Mutating a nanobody against a Paenibacillus thiamine phosphate synthase/TenI domain protein

The starting design was a 125-residue nanobody modelled against a thiamine phosphate synthase/TenI domain-containing protein from Paenibacillus. All structures and changes in binding described here were computed, and none was measured. Residues are numbered sequentially along each chain, without an antibody numbering scheme.

Target sequence: MKPEFELELHVISPSSSPSDWIPIFSTLWPYTTAVHIRDKISNVKEIEQFINTLILHHIPVSKIGLNRQEDLVYEYEPAILQIGMKELYQIESLKSSMTRRGITKTRIGVSVHSLQEAKQAEHLGADFLLYGHIYPSSSKPGAAPRGVVSLQRVCMEVHIPVIAIGGIKPTDIDELVNAGASGIAVISGVMNAADPLGAVQEYHQALCRYGPIK

Starting nanobody: QVQLVESGGGLVQAGGSLRLACIASGRTDIIETMAWFRQAPGKEREFVAAIDVDYGFPYYGESVKGRFTISRDNAKNTVYLQMNRLKPEDTAVYFCAALDDDADNITRASEVNFWGQGTQVTVSS

The two are predicted to dock like this:
């Protein structure tokens, strides 16, 4: 199976605890397409400090994703600005502002949960989609998750990369690639692992069976 | 549709302890964060504590840090709030809350997707 896009591996921080996730990101970022700051407690000044700390630990901004901190894009030119459906109508103005400022490398990702949301996000200018949850924690063991069927439908109907998220283990990757996913995003599978570096390497190796990571 | 049911409220003397529980049911697969908020008479709902469903790391509002402990039992979709060294200022209706992954800041009541009915905690001086 040869995917339409280079496969992507994203690691997303927990909602808080920078003392935990910052050191972990500093060890594992070379195996990823991006590491995402997704802190849902801190103010913009604190998030700026987190970015500066990652840079001090030699993580290039071209490997950093930001969650909903649009103003920081102009300061750092990160790899990704991740937004949700609440900010969807802002994509055109964000892209216009980035173009005026010479920012060409930042992709806008949109987090979506249905085919309708996925098609709307593509129509309004998303550069990629984060689609989940594929394997919710309440899924029955041994049954095919309904999220994979819906993922396949989304991948058939949109023409931008679709990154799968939610409960993904390295052993799930062949199934997701076969469904048309362009990559995966992981939080707890890496960040809660006893060995986060070893965990990310397992995801990376599984994805690399399909070619180099983006 | 998510339903949240609180229990464990009551009357306690200052310095005492109470343990609240919140059981989530329905479409619990969409919950990213479970939290507790409280509302004293004449005040807005105030963030108390939250815990990420998958990561499990707790975080607390400043007024309860060191006195309250949030924990979870994922197998039962249940979150607990252990409240120690209670003060009269802790008197409030305590609400269980659930937030999905679209929340921008989990400490804001306006970001909460689902609320429980609330349980009264009264701390006498």
């Amino acid at each position: 199976m040869k995917p339409e896009f280079e496969l992507e591996l994203h690691v997303i921080s927990p909602s808080s605890s920078p003392s935990d996730w910052i050191p972990i990101f500093s060890t594992l970022w070379p195996y990823t397409t991006a590491v995402h700051i997704r802190d849902k407690i801190s103010n913009v000044k604190e998030i700026e400090q987190f970015i500066n700390t990652l840079i001090l630990h030699h993580i290039p901004v071209s490997k950093i994703g930001l969650n909903r901190q649009e103003d920081l894009v102009y300061e750092y030119e990160p790899a990704i600005l991740q937004i949700g459906m609440k900010e969807l109508y802002q994509i055109e103005s964000l892209k216009s502002s980035m173009t005026r400022r010479g920012i060409t490398k930042t992709r806008i990702g949109v987090s979506v949960h249905s085919l309708q949301e996925a098609k709307q996000a593509e129509h309004l200018g998303a550069d990629f989609l984060l689609y989940g949850h594929i394997y919710p924690s309440s899924s029955k063991p041994g049954a095919a998750p309904r999220g994979v069927v819906s993922l396949q439908r989304v991948c058939m109907e949109v023409h931008i990369p679709v990154i799968a998220i939610g409960g993904i283990k390295p052993t799930d990757i062949d199934e997701l690639v076969n469904a048309g996913a362009s990559g995966i995003a992981v939080i707890s599978g890496v960040m809660n692992a006893a060995d986060p570096l070893g965990a990310v390497q397992e995801y990376h190796q599984a994805l690399c069976r399909y070619g180099p990571i983006k | 549709q998510v339903q949240l049911v609180e229990s464990g409220g009551g009357l306690v003397q200052a310095g005492g302890s109470l343990r609240l529980a919140c059981i989530a049911s329905g479409r619990t697969d969409i919950i990213e964060t479970m939290a507790w908020f409280r509302q004293a008479p004449g005040k807005e709902r105030e963030f108390v504590a939250a815990i990420d469903v998958d990561y499990g790391f707790p975080y607390y509002g400043e007024s309860v840090k060191g006195r309250f402990t949030i924990s979870r039992d994922n197998a039962k979709n249940t979150v607990y709030l252990q409240m120690n060294r209670l003060k009269p200022e802790d008197t409030a209706v305590y609400f269980c809350a659930a937030l999905d992954d679209d929340a921008d800041n989990i400490t804001r009541a306006s970001e909460v997707n689902f609320w429980g009915q609330g349980t009264q905690v009264t701390v006498s001086s």

The nanobody sat mainly on target loops. Its CDR3 lay along the target's K40 and I41, with D101, A103 and I106 hydrogen bonding to K40 through their backbones and I106 and T107 resting on I41. The binder's D101 also reached the target's H113. Salt bridges joined the binder's D102 to the target's R68, its E111 to K86, and its CDR1 residue E32 to R38 and K40. In CDR2, Y55 lay against the target's P14, M191 and N192, F57 against S17, and Y59 against S16 and I41. Each design below was made from, and compared with, the best one up to that point, called the parent sequence.

Design 1. Changing Y to L at position 55 and D to W at position 102 was predicted to impair binding severely. The binder's Y55 had covered the target's P14, M191 and N192, while D102 had paired with R68. Tryptophan cannot form that salt bridge and needs far more room. No reliable pose emerged, however, so there were no new contacts to inspect, and neither mutation could be blamed alone. The parent sequence was kept.

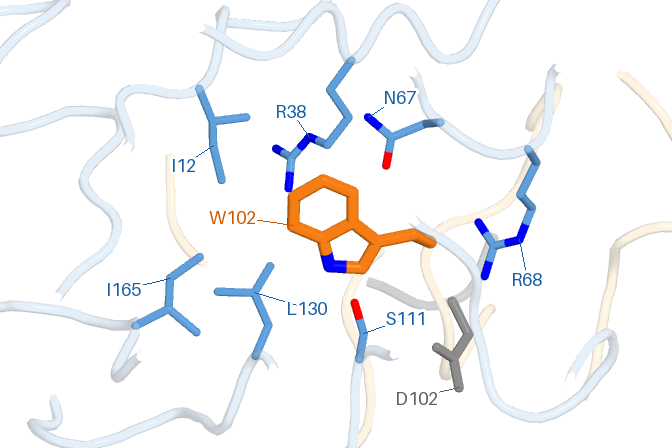
D to W at position 102 near the target's R38, R68 and L130, with the old side chain gray, the new one orange and target residues blue. Throughout, dashed lines are the polar contacts of just the one model drawn; the text counts only contacts that most of the models share.

Design 2. Four mutations, D to A at position 54, Y to E at 55, D to E at 101 and A to S at 103, gave a poorer predicted binder. The pose shifted. The binder's A54 met the target's H133, and E55 traded the tyrosine's contacts for I187 and a hydrogen bond to S188. In CDR3, E101 and S103 preserved their predecessors' contacts, and E101 added a backbone bond to the target's R68. Losing the broad aromatic surface may have mattered, but the contacts gave no clear cause. All four mutations were discarded.

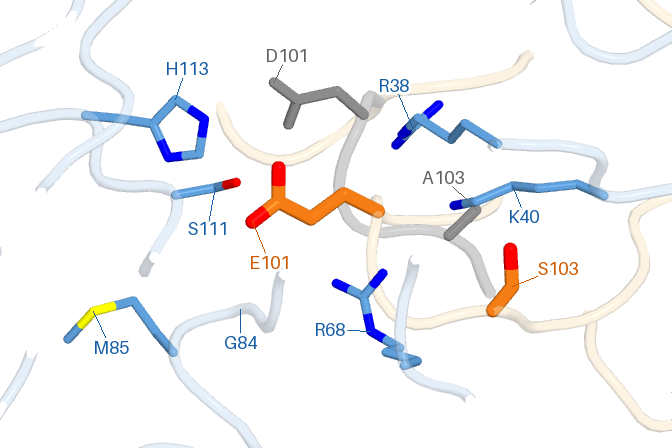
D to E at position 101 and A to S at 103, with the target's R38, K40, R68 and H113.

Design 3. A single mutation, D to R at position 104, was predicted to boost binding. The aspartate in CDR3 had only grazed the target's K40, R68 and K86. The longer, positively charged arginine formed salt bridges with the target's E70 and E87 and lay against R68 and E87. Reaching these acidic residues apparently outweighed the like charge of R68 nearby. This design became the parent sequence.

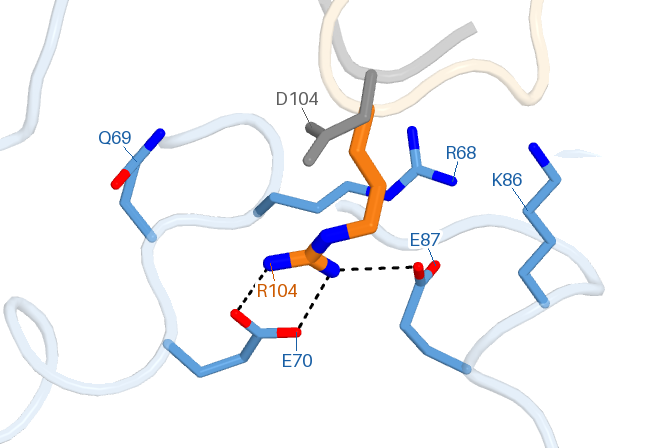
D to R at position 104, with the target's R68, E70, K86 and E87.

Design 4. Combining D to Q at position 54, F to W at 57, D to W at 102 and R to H at 104 was predicted to be very harmful. In a shifted pose, the binder's Q54 reached the target's H133 and P136, and W57 reached P14 and I187. The binder's W102 left R68 for the target's I12, R38 and L130, while H104 retained only a hydrogen bond to E87 and packing on K86. The binder's E32 and D101 also lost their bonds to the target's K40. New packing seemed a poor exchange for this polar network, and the parent sequence stood.

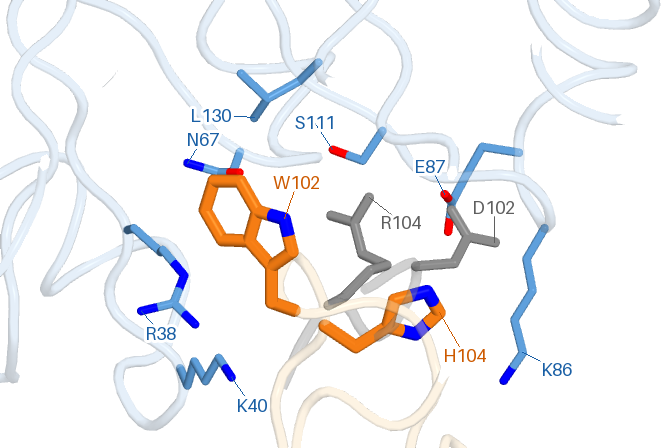
D to W at position 102 and R to H at 104, with the old binder laid onto the new pose beside the target's R38, K86, E87 and L130.

Design 5. Two mutations, D to Y at position 54 and D to Y at position 102, were predicted to diminish binding. The binder's D54 had hydrogen bonded to the target's S137, whereas the tyrosine lay on H133 and G166 and bonded to nearby backbone. The binder's Y102 settled against the target's G84 and S111 but could not keep the salt bridge with R68, and the binder's E111 lost its pairing with K86. The missing charge pairs plausibly cost more than the rings supplied. Neither tyrosine was retained.

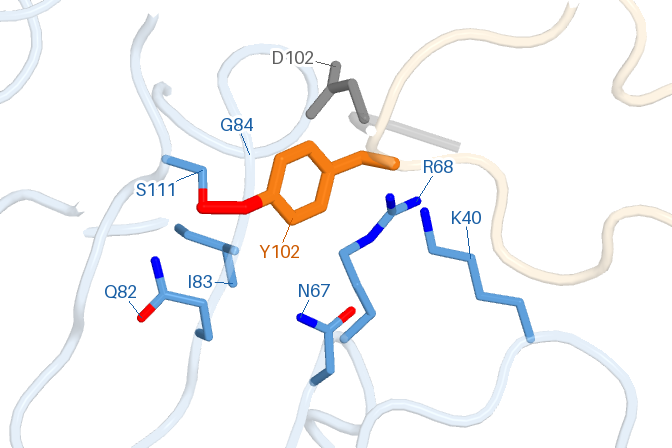
D to Y at position 102, with the target's R68, G84 and S111.

Design 6. Mutating D to H at position 52 produced a poorer predicted binder. Neither side chain at this CDR2 position touched the target consistently, although the binder's D101 no longer rested against the target's H113. An indirect effect on loop shape was possible, but the contacts did not explain the result. The aspartate stayed.

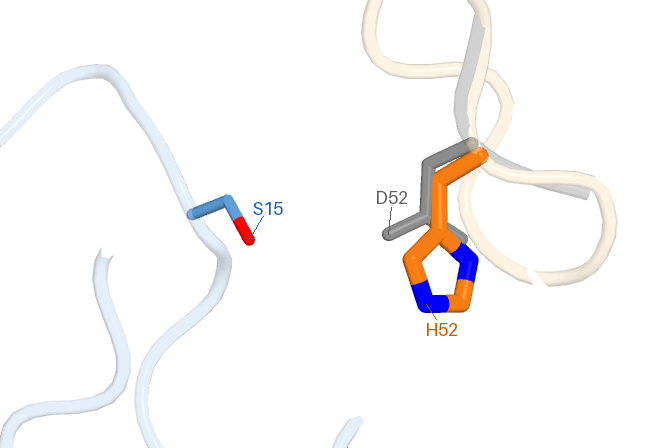
D to H at position 52, with the target's S15.

Design 7. The pair Y to D at position 55 and R to D at position 104 was predicted to be harmful. The binder's Y55 had little contact in this parent sequence, and D55 gained a hydrogen bond to the target's S15. At 104, however, the aspartate merely lay against the target's R68, with no bridges to E70 or E87. The pose moved, and the binder's D101 and A103 lost their backbone bonds to the target's K40. Undoing the mutation of design 3 was the likelier cause, and the parent sequence was unchanged.

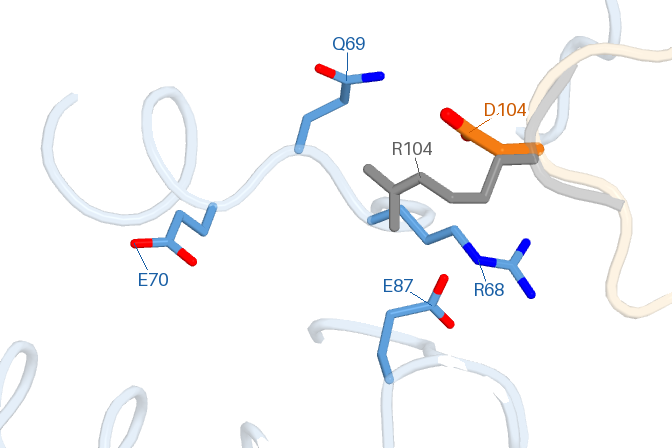
R to D at position 104, with the target's R68, E70 and E87.

Design 8. Together, Y to E at position 55 and Y to H at position 59 were predicted to improve binding. Where the tyrosine had only brushed the target's N192, the binder's E55 lay against P14 and S15 and hydrogen bonded to the side chain and backbone of S15. The smaller H59 kept contact with the target's I41 but gave up S15 and S16, which the binder's F57 now covered. CDR2 may have fitted this serine-rich loop better as a whole, since E55 had also appeared in the poorer design 2. Both mutations entered the parent sequence.

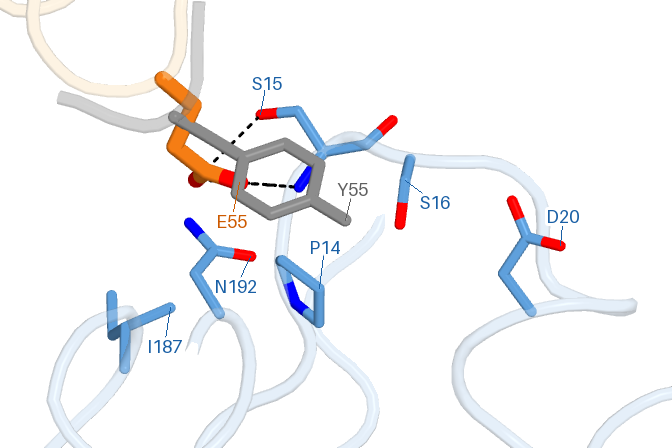
Y to E at position 55, with the target's P14, S15 and S16.

Design 9. With D to N at position 100 and R to T at position 104, binding was predicted to diminish sharply. The binder's D100 had scarcely met the target's K40, and N100 made no lasting contact. The short, neutral T104 touched the target's R68 but could not pair with E70 or E87. As in design 7, the pose shifted and the binder's D101 and A103 let go of the target's K40, suggesting that the arginine helped to position CDR3. The design was set aside.

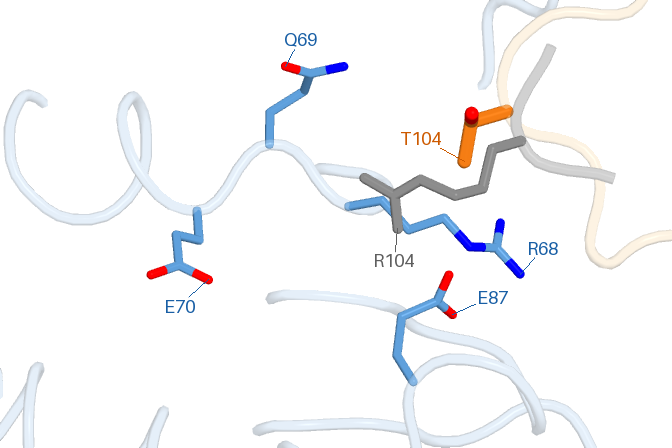
R to T at position 104, with the target's R68, E70 and E87.

Design 10. Changing E to L at position 55, P to T at 58, D to E at 101 and N to Q at 113 gave a better predicted binder. The binder's L55 left the target's S15 for I187, a natural hydrophobic partner, and S188, while its backbone bonded to N192. The binder's T58 made a backbone hydrogen bond to the target's S16 that the proline had not. Its longer E101 kept the aspartate's bonds, packed against the target's H113 and added a backbone bond to R68. Binder position 113 had no steady contact before or after. All four mutations were carried forward, with the credit undivided. L55 and E101 had each appeared in a poorer design, showing that a failed combination need not rule out its members.

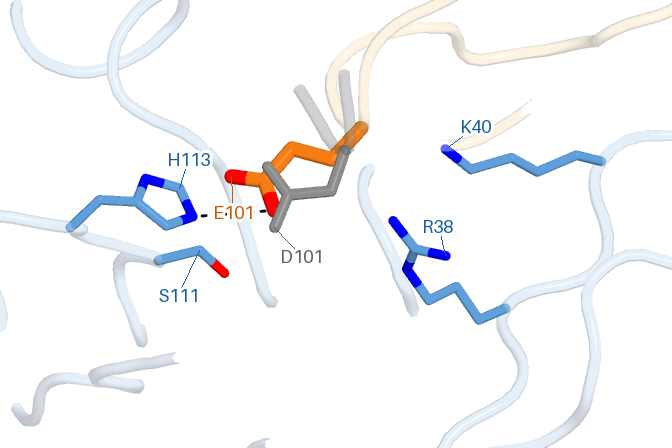
D to E at position 101, with the target's R38, K40 and H113.

Design 11. The mutations V to M at position 53, F to L at 57, A to V at 103 and N to W at 105 were predicted to impair binding greatly. The binder's M53 found no stable partner, L57 kept the target's P14 but lost N192, and V103 preserved the backbone bond to K40. The binder's W105 spread over the target's K40, S42, N43, V44 and I47, giving up the asparagine's contact with I41 and hydrogen bond to S42. The pose shifted, perhaps to accommodate the added bulk, and the binder's L55 left the target's I187. None of these mutations was kept.

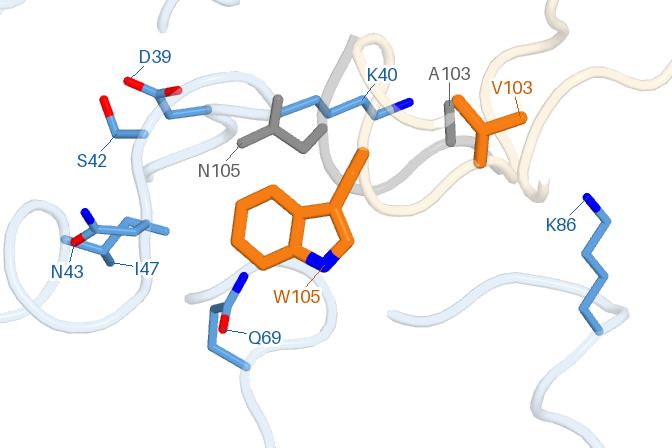
N to W at position 105 and A to V at 103, with the target's K40, S42, N43 and I47.

Design 12. A far poorer predicted binder resulted from E to D at position 32, D to E at 54, A to I at 103 and N to K at 105. No dependable pose was found. In the parent sequence, the binder's E32 had bridged to the target's R38 and K40, and D54 to K140. Both swaps conserved charge but altered reach. The other mutations put a branched side chain and a positive charge near the target's K40, and any of the four could have contributed. The parent sequence remained.

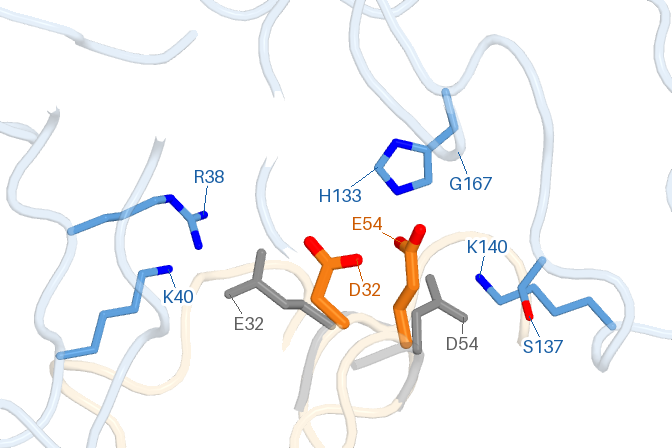
D to E at position 54 and E to D at 32, with the variant laid onto the earlier pose beside the target's R38, K40 and K140.

Design 13. Replacing D with G at position 102 and T with N at position 107 was predicted to be strongly harmful. The binder's N107 still rested on the target's I41, but G102 lost the salt bridge with R68 and made only glancing contacts. The binder's E101 paired with the target's R68 instead and lost its hydrogen bond to H113. Since small and large replacements at 102 had all accompanied losses, the missing carboxylate was a plausible common cause. This design was dropped.

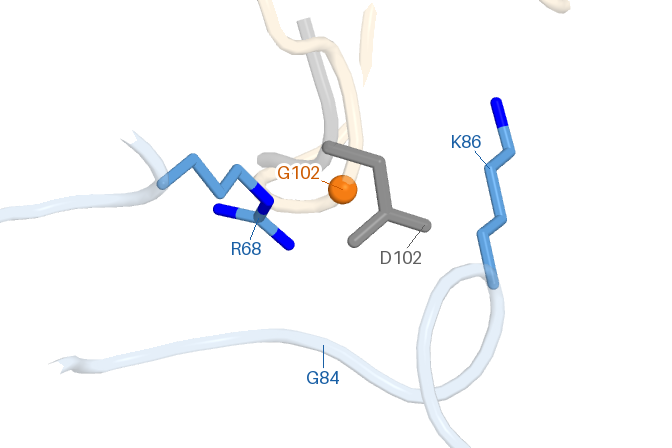
D to G at position 102, with the target's R68, G84 and K86.

Design 14. The combination of F to H at position 57, H to Y at 59, R to W at 104 and I to E at 106 was predicted to diminish binding drastically. The complex could not be modelled with confidence. The mutations removed the binder's R104 salt bridges and put a charge in place of I106, which had lain on the target's K40 and I41. They also altered CDR2 side chains that had met the target's P14, N192 and I41. The individual effects could not be separated, and the parent sequence was retained.

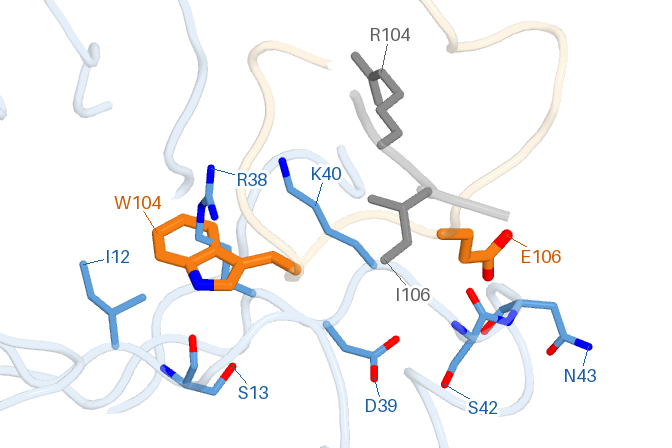
R to W at position 104 and I to E at 106, with the variant laid onto the earlier pose beside the target's R38, K40 and S42.

Design 15. On its own, R to Y at position 104 was predicted to impair binding severely. The tyrosine lay against the target's R68 and Q69 and hydrogen bonded to Q69, but the salt bridges with E70 and E87 vanished. The binder's L55 also lost the target's I187. A large polar side chain evidently could not stand in for a positive charge, and the arginine was kept.

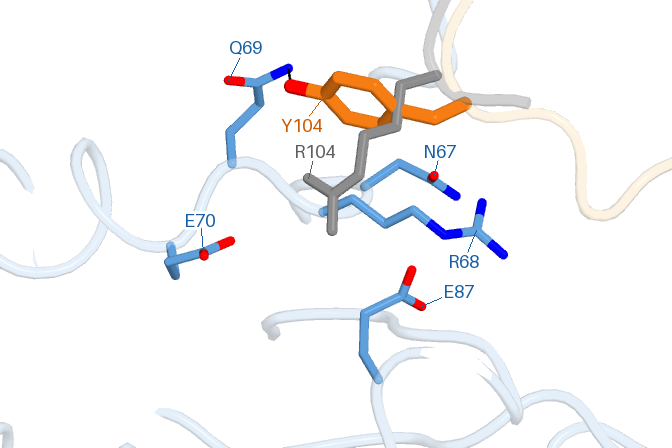
R to Y at position 104, with the target's R68, Q69, E70 and E87.

The best overall was design 10, a far better predicted binder than the starting design, with a confidently modelled interface. It carried L55, T58, H59, E101, R104 and Q113.

Final nanobody: QVQLVESGGGLVQAGGSLRLACIASGRTDIIETMAWFRQAPGKEREFVAAIDVDLGFTHYGESVKGRFTISRDNAKNTVYLQMNRLKPEDTAVYFCAALDEDARNITRASEVQFWGQGTQVTVSS

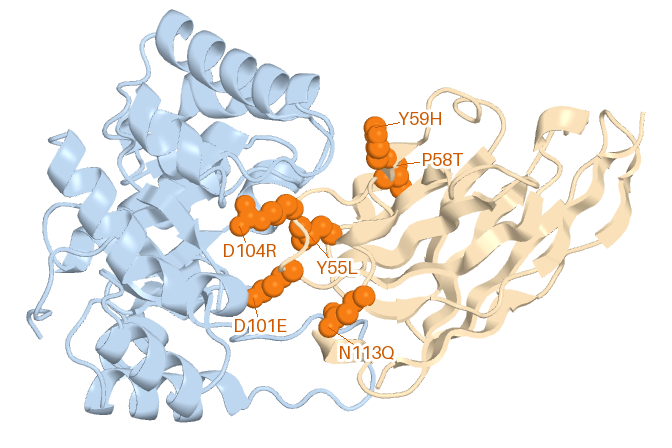
The final complex, with the target pale blue, the binder pale orange and side chains that differ from the start shown as orange spheres.

The predictions favored a binder that matched this target's charges. The clearest preference, tested by single mutations, was arginine at binder position 104, reaching the target's E70 and E87. Acidic residues at binder positions 32, 54 and 102 paired with the target's R38 and K40, K140, and R68, respectively, although these positions were changed only in combinations. Around them, the favored CDR3 kept backbone bonds to the target's K40, placed E101 against H113, and rested N105, I106 and T107 on I41. CDR2 allowed more variation, doing best with L55 on the target's I187, F57 on P14, T58 bonded to S16 and H59 on I41. The predictions argued against giving up R104 or putting histidine at 52 and, less directly, against replacing D54, F57 or D102 or enlarging A103 or N105. Extra packing from aromatic side chains never made up for a lost salt bridge in these models.